What makes a better nanobody against antitoxin HigA

The starting design is a nanobody that lays its three CDR loops and part of its framework against antitoxin HigA from Bacteroidales. The structures, like every gain or loss described here, come from computation rather than measurement. Residues are numbered sequentially along each chain, not by an antibody scheme.

Target: MNTQTRHFFDPAKLPAVYHPGETLYEKLQEMGMEVKEFATKISIPEEVIVSVIKGQGSITPKMAETFEMITKIPAYMWLRHQKSYDDFIARKKTSL

Starting nanobody: EVQLVESGGGLVQAGGSLRLFCAASGFPVRYYTMAWLRQAPGKRREWVALINSAGVTEYADSVKDRFTISRDNAKNTVSLQMNSLKPEDTAIYFCARVRRSLPNLWGQGTQVTVSS

Computed backbone of the complex, before any changes:
Amino acid sequence: MNTQTRHFFDPAKLPAVYHPGETLYEKLQEMGMEVKEFATKISIPEEVIVSVIKGQGSITPKMAETFEMITKIPAYMWLRHQKSYDDFIARKKTSL
Amino acid sequence: EVQLVESGGGLVQAGGSLRLFCAASGFPVRYYTMAWLRQAPGKRREWVALINSAGVTEYADSVKDRFTISRDNAKNTVSLQMNSLKPEDTAIYFCARVRRSLPNLWGQGTQVTVSS
Repeated sequence: MNTQTRHFFDPAKLPAVYHPGETLYEKLQEMGMEVKEFATKISIPEEVIVSVIKGQGSITPKMAETFEMITKIPAYMWLRHQKSYDDFIARKKTSL
Repeated sequence: EVQLVESGGGLVQAGGSLRLFCAASGFPVRYYTMAWLRQAPGKRREWVALINSAGVTEYADSVKDRFTISRDNAKNTVSLQMNSLKPEDTAIYFCARVRRSLPNLWGQGTQVTVSS
């Protein structure tokens, strides 16, 4: 019997694999907003928003400002998450 | 209603292979980080493999190079190919949707038993 079994799952131990587009998608679902509707409201082409939710496109500073207007998640938090993800990908690429 | 259902578990001899499947309903797996976790008797639940929305994968050191996570967006499923199985891999395996802060959805699990 293992007497040192942990009581709970600790998400801080997961690799930083999450793309910030996953957060955008979840927020739009919470708000009941379609991706097409969102893209129209912020005047960004739908295909750019779709690329972000698929984890392929990056959130730029201009995008982060418009995301804040609709989602109420501060622009700096979008950019921090994008930076953290980019750093993770860069480290994964150079890891041997 | 959101749901994850694991299948494909069973009894296999050491050195053998097994493929697990996870069927998701109520949400598209393509937009989320999905994971396999496992729990052996008397041990804590541990993560095994992750795949994010872009297809980037990560593995626990104990299974690296033996297990492969994959996703089928059209069928809305996640799979775990397990090769070179060891008795230490014996556990209940869970498929999970992982959020930034908390794992918030997982299935009932599927038993994998590796005999010597």

In CDR1, Pro28, Tyr31 and Tyr32 gather around the target's helical Tyr25, while Arg30 sits near target Lys54. The nanobody's Thr33 and Ser53 hydrogen-bond to target Glu22, and Arg99 in CDR3 forms a salt bridge with target Glu26. CDR2 runs from the target's Pro15 and Val17 across to its helical Tyr85, Phe88, Ile89 and Lys92. The nanobody's Leu37, Trp47 and Pro103 meet Phe9 in a target loop.

Each round changes the nanobody and is compared with the best design so far.

Round 1. Changing glutamate 58 to leucine in CDR2 is predicted to be very damaging. Glu58 rests against target Pro15 and Phe88 and pairs with Lys92, whereas the variant has no reliable placement. Leucine gives up the salt bridge but could suit those nonpolar neighbors, so the contacts alone don't explain so large a drop.

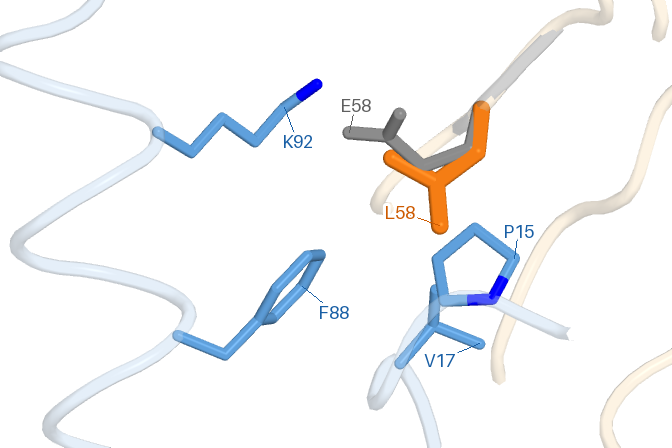
Glutamate 58 to leucine, overlaid on the earlier pose near target Pro15, Val17, Phe88 and Lys92, with the old side chain gray, the new one orange and target residues blue. Here and below, any dashes link polar atoms that lie close in one sampled model; the text goes by what most predictions agree on, which may be fewer bonds.

Round 2. Tyrosine 32 to arginine, in CDR1, is computed to be unfavorable. The tyrosine lies against target Tyr25 and Glu26, but the arginine only grazes Glu22 and Tyr25. Nanobody Tyr31 gains contact with target Lys54, while Leu37 loses target Phe9. The new positive charge finds no salt bridge here, probably leaving the lost ring packing uncompensated.

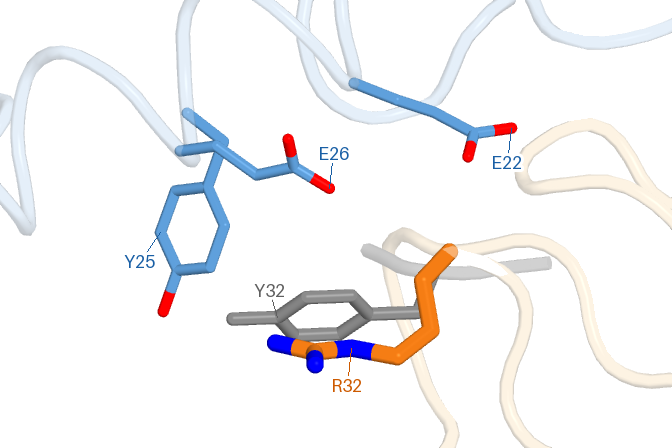
Tyrosine 32 to arginine, with target Glu22, Tyr25 and Glu26.

Round 3. Replacing arginine 100 with glycine in CDR3 is computed to be strongly unfavorable. Arg100 only brushes target Tyr18, yet the variant cannot be placed with confidence. So little contact is at stake that loop shape is the likelier cause: glycine may leave CDR3 too flexible.

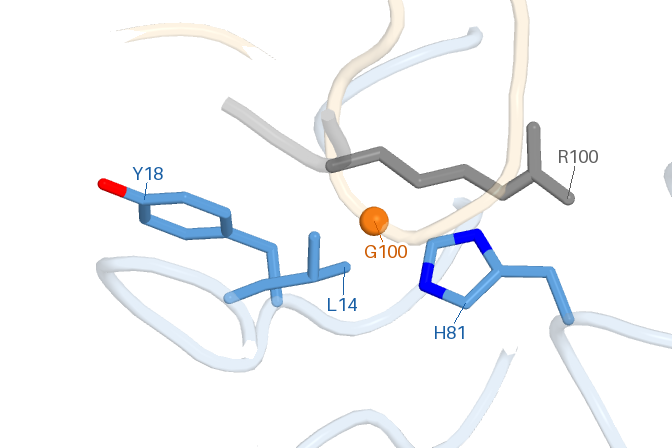
Arginine 100 to glycine, with target Leu14, Tyr18 and His81.

Round 4. Next door in CDR3, serine 101 to threonine is predicted to be highly damaging. Ser101 makes only glancing contact with target Pro11, and with threonine the binding mode becomes uncertain. That contact doesn't account for the loss, though a branched side chain might disturb the loop.

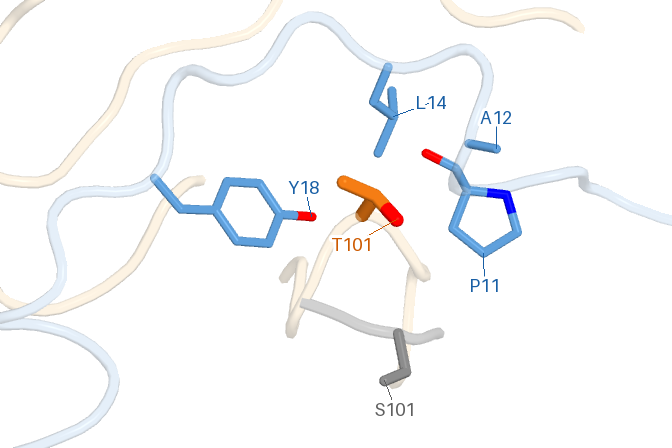
Serine 101 to threonine, overlaid on the earlier pose near target Pro11, Ala12, Leu14 and Tyr18.

Round 5. Tyrosine 32 to isoleucine and asparagine 52 to leucine are together computed to be very unfavorable, leaving no dependable pose. Asn52, in CDR2, hydrogen-bonds to the target's Val17 backbone and to Tyr85, which a leucine side chain cannot do. The ring against target Tyr25 and Glu26 also goes, so the blame can't be divided.

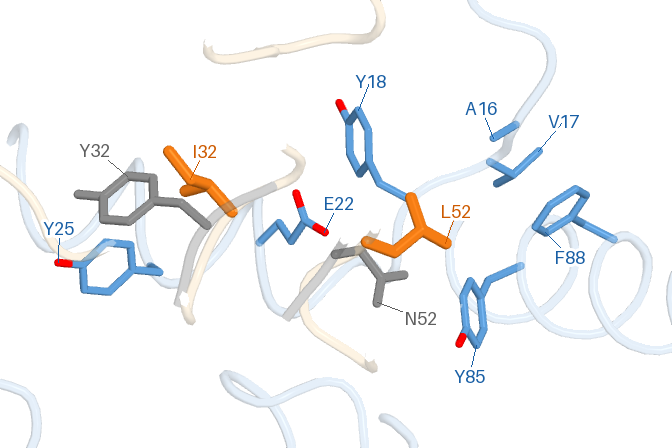
Tyrosine 32 to isoleucine and asparagine 52 to leucine, with target Val17, Glu22, Tyr25 and Tyr85.

Round 6. On its own, asparagine 52 to proline is predicted to be severely damaging. No convincing complex emerges. Proline lacks the amide that bonds to target Val17 and Tyr85, and it also constrains the CDR2 backbone; either could matter.

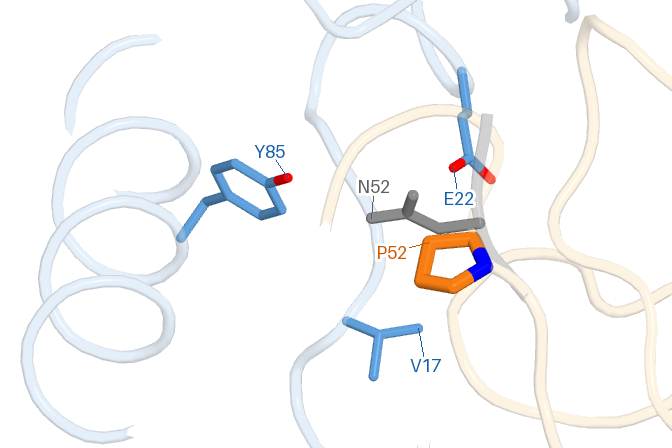
Asparagine 52 to proline, overlaid on the earlier pose near target Val17, Glu22 and Tyr85.

Round 7. Serine 53 to histidine, also in CDR2, is computed to be strongly unfavorable. Ser53 sits against target Glu22 and hydrogen-bonds to it through both backbone and side chain. The histidine variant has no trustworthy placement, perhaps because the ring is too bulky for that close approach.

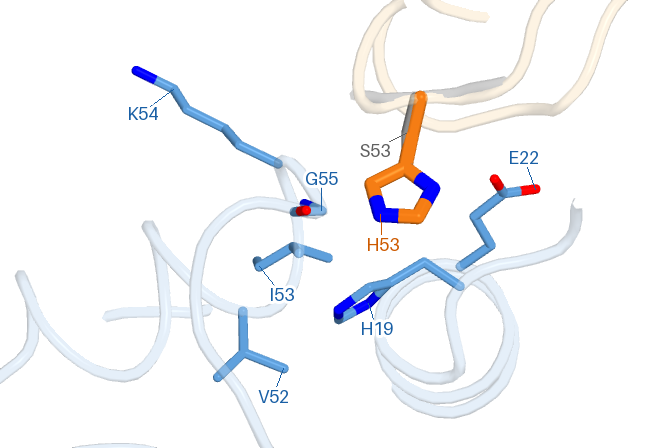
Serine 53 to histidine, overlaid on the earlier pose near target His19, Glu22 and Lys54.

Round 8. Pairing asparagine 52 to glutamine with threonine 57 to isoleucine in CDR2 is predicted to be very damaging. The pose becomes uncertain. Glutamine keeps the amide but may overshoot target Val17 and Tyr85. Thr57 bonds to target Lys92 through its backbone, which isoleucine could in principle preserve, but neither change is tested alone.

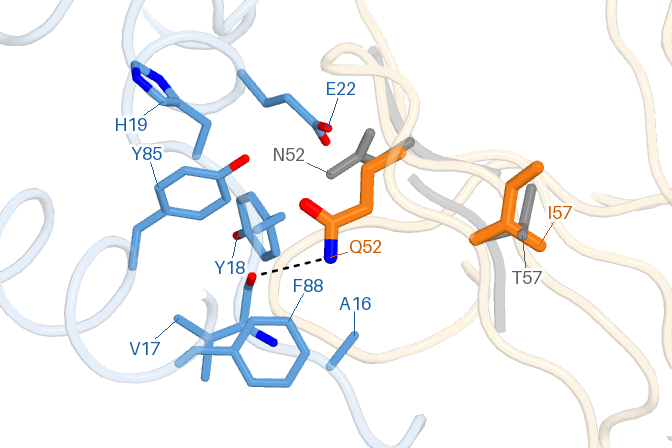
Asparagine 52 to glutamine and threonine 57 to isoleucine, with target Val17, Tyr85 and Phe88.

Round 9. Arginine 30 to glutamate plus tyrosine 32 to arginine, both in CDR1, is computed to be favorable. Where Arg30 put a positive charge beside target Lys54, Glu30 packs against that lysine and forms a salt bridge. Nanobody Tyr31 also reaches Lys54. Arg32 trades the tyrosine's packing for a light touch on target Glu22, and Asn52 loses its packing against target Val17. Since Arg32 alone lost ground in round 2, the charge reversal at 30 most likely drives the gain. Both changes are carried forward.

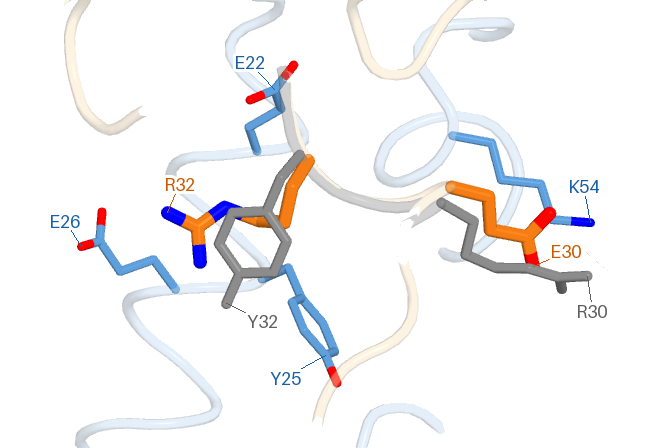
Arginine 30 to glutamate and tyrosine 32 to arginine, with target Glu22, Tyr25, Glu26 and Lys54.

Round 10. Glutamate 30 to glutamine with asparagine 52 to valine is predicted to be heavily damaging. Glutamine removes the charge that pairs with target Lys54, and valine cannot keep the hydrogen bond to target Tyr85. Either loss could be why the variant finds no reliable position.

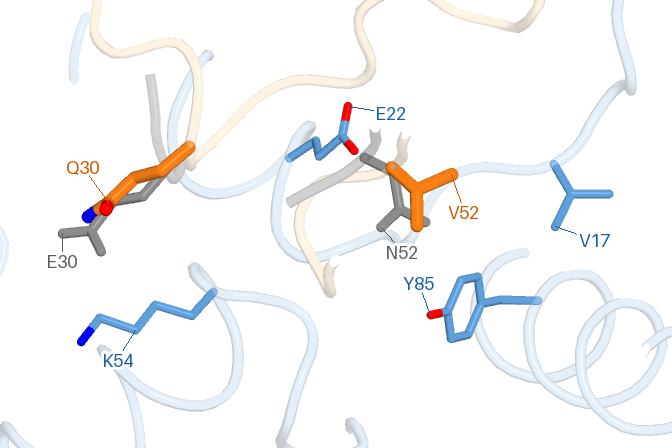
Glutamate 30 to glutamine and asparagine 52 to valine, with target Val17, Lys54 and Tyr85.

Round 11. In CDR2, alanine 54 to threonine is computed to be highly unfavorable. Ala54 nestles against Gly55 in a target loop and makes a backbone-to-backbone hydrogen bond with target Lys54. Threonine yields no settled pose, suggesting there is little room where the two main chains meet.

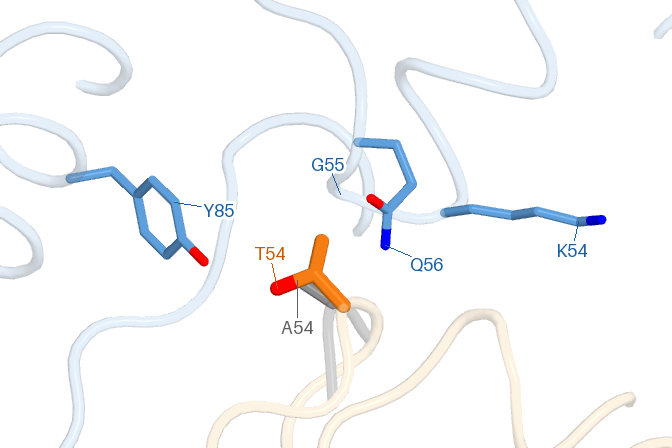
Alanine 54 to threonine, overlaid on the earlier pose near target Lys54, Gly55 and Tyr85.

Round 12. Tyrosine 31 to asparagine in CDR1, combined with serine 101 to tyrosine in CDR3, is predicted to be very damaging. The variant cannot be placed reliably. Asparagine removes a ring that covers target Tyr25, Ile53 and Lys54, while tyrosine adds bulk where serine just skims target Leu14, Ala16 and Tyr18. Both are plausible causes.

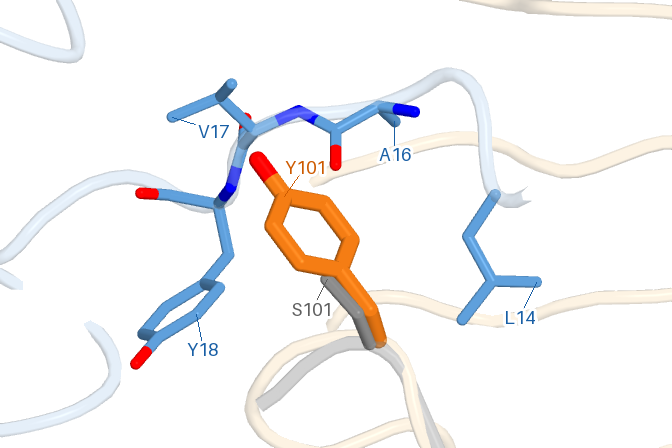
Serine 101 to tyrosine, overlaid on the earlier pose near target Leu14, Ala16 and Tyr18.

Round 13. Leucine 50 to methionine, in CDR2, is computed to be unfavorable. The side chain's contact moves from target Pro15 to Val17. Both residues are nonpolar, so the cost may lie in shape, with branched leucine fitting better than the more flexible methionine.

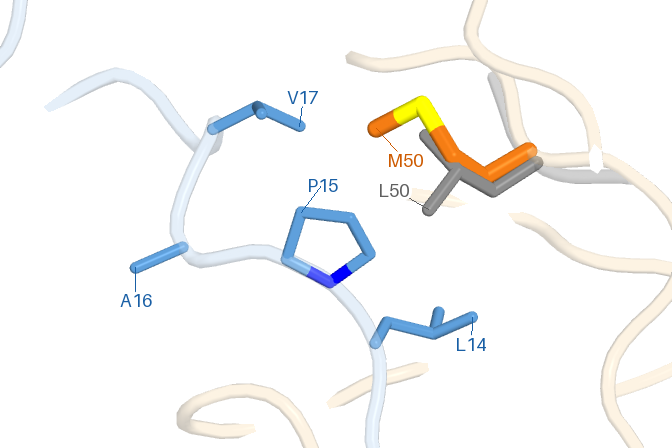
Leucine 50 to methionine, with target Leu14, Pro15 and Val17.

Round 14. Trimming threonine 33 to alanine in CDR1 is predicted to be severely damaging. Thr33 holds target Glu22 through both backbone and side-chain hydrogen bonds. Alanine has no hydroxyl to offer, which may be why a well-defined pose disappears.

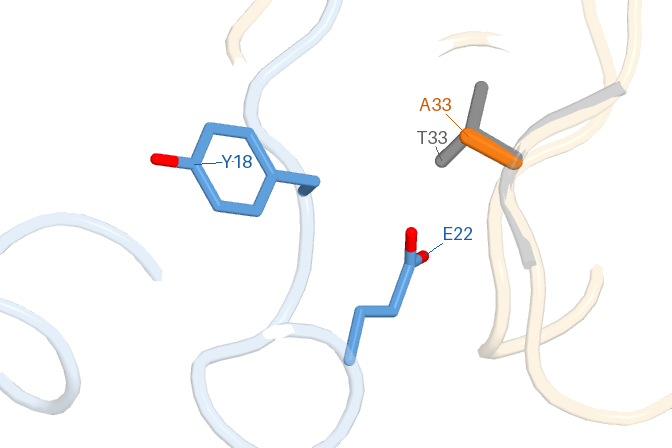
Threonine 33 to alanine, overlaid on the earlier pose near target Tyr18 and Glu22.

Round 15. Glutamate 58 to leucine, now alongside Glu30 and Arg32, is predicted to be advantageous. Glu58 touched target Pro15 and paired with Lys92; Leu58 gives up the salt bridge but packs against Pro15, Val17, Phe88 and Lys92. Nanobody Trp106 also picks up target Phe9. Leucine suits this largely nonpolar patch, and the contrast with round 1 suggests that it pays off only once the CDR1 changes help hold the pose. Leu58 is kept.

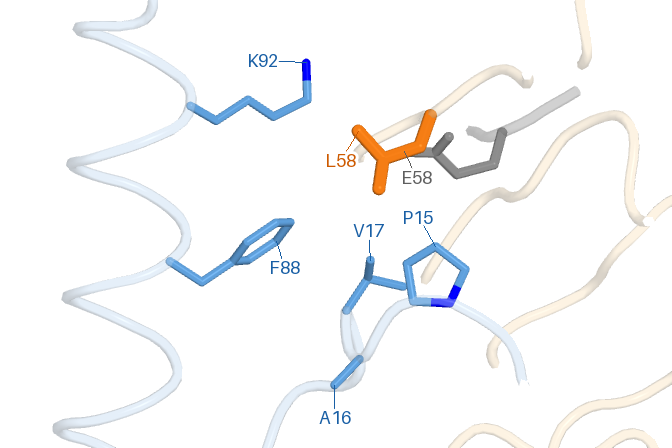
Glutamate 58 to leucine, with target Pro15, Val17, Phe88 and Lys92.

Round 16. Threonine 33 to isoleucine, together with leucine 105 to phenylalanine in CDR3, is computed to be strongly unfavorable. No reliable pose remains. Isoleucine, like alanine, lacks the hydroxyl that bonds to target Glu22. Leu105 has no consistent target contact, making position 33 the likelier culprit, though the pair doesn't prove it.

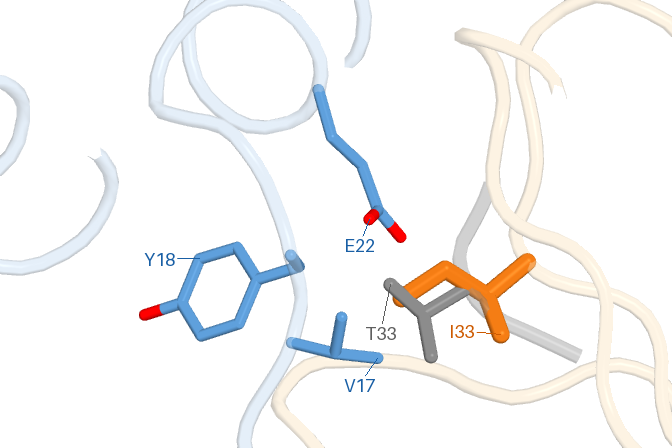
Threonine 33 to isoleucine, with target Val17, Tyr18 and Glu22.

Round 17. Swapping tyrosine 31 for histidine is predicted to be very damaging. His31 still meets target Tyr25, Ile53 and Lys54, but neighboring Glu30 loses its packing and salt bridge with Lys54, and Leu50 loses target Leu14. New contacts, from nanobody Arg32 to target Gln29 and from Leu102 to target Pro11, don't make up for this. The larger tyrosine may help keep Glu30 and its partner aligned.

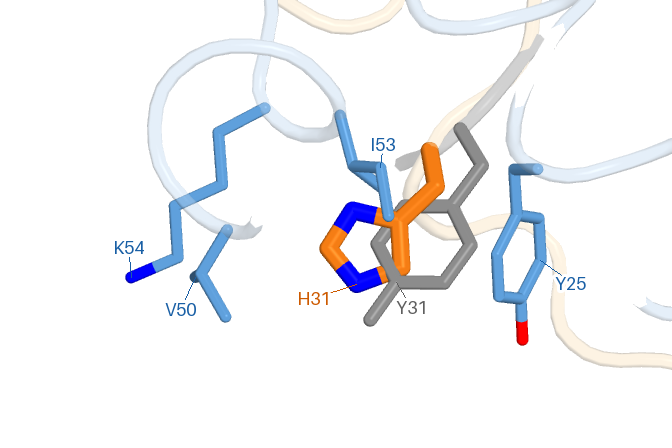
Tyrosine 31 to histidine, with target Tyr25, Val50, Ile53 and Lys54.

Round 18. Arginine 100 to proline, in CDR3, is computed to be favorable. Arg100 by now rests on target Tyr18, and Pro100 contacts both Tyr18 and Pro15. The nanobody shifts: Arg32 gains packing and a salt bridge with target Glu22, and Thr33 reaches Tyr18. In the framework, Arg45 lets go of target Phe9, and Trp47 of Leu14 and Pro15. Given the glycine result, proline may help by stiffening the loop as well as by adding nonpolar contact. It is kept.

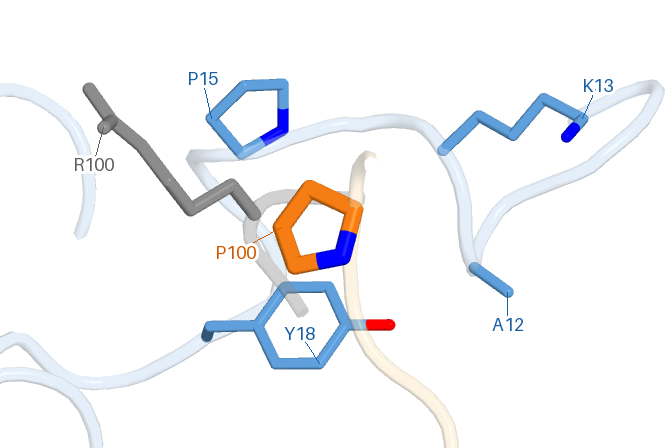
Arginine 100 to proline, with target Ala12, Pro15 and Tyr18.

The best design overall carries Glu30, Arg32, Leu58 and Pro100. It is computed to be far more favorable than the start, with a confidently predicted interface.

Final nanobody: EVQLVESGGGLVQAGGSLRLFCAASGFPVEYRTMAWLRQAPGKRREWVALINSAGVTLYADSVKDRFTISRDNAKNTVSLQMNSLKPEDTAIYFCARVRPSLPNLWGQGTQVTVSS

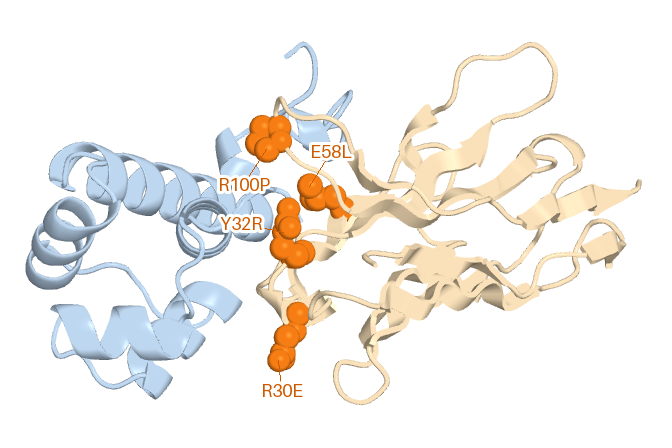
The whole final complex, with the target pale blue, the nanobody pale orange and the side chains that differ from the start as orange spheres.

The predictions favor matching this target's charges: an acid at nanobody position 30 for target Lys54, and Arg32 and Arg99 by the acidic helix face carrying Glu22 and Glu26. Arg32 is supported only in combination with Glu30. They also favor a full tyrosine ring at 31 over target Tyr25 and Ile53, and compact hydrogen-bonding side chains, with Thr33 for target Glu22 and Asn52 for the target's Val17 backbone and Tyr85.

Nonpolar side chains suit the rest: Leu50 and Leu58 around target Pro11 and Val17, with Leu58 extending to Phe88 once CDR1 is adjusted, and Pro100 against target Pro15 and Tyr18. The predictions argue against a positive charge facing target Lys54, losing the polar groups at 33 or 52, enlarging the small residues at 53, 54 or 101, and glycine at 100.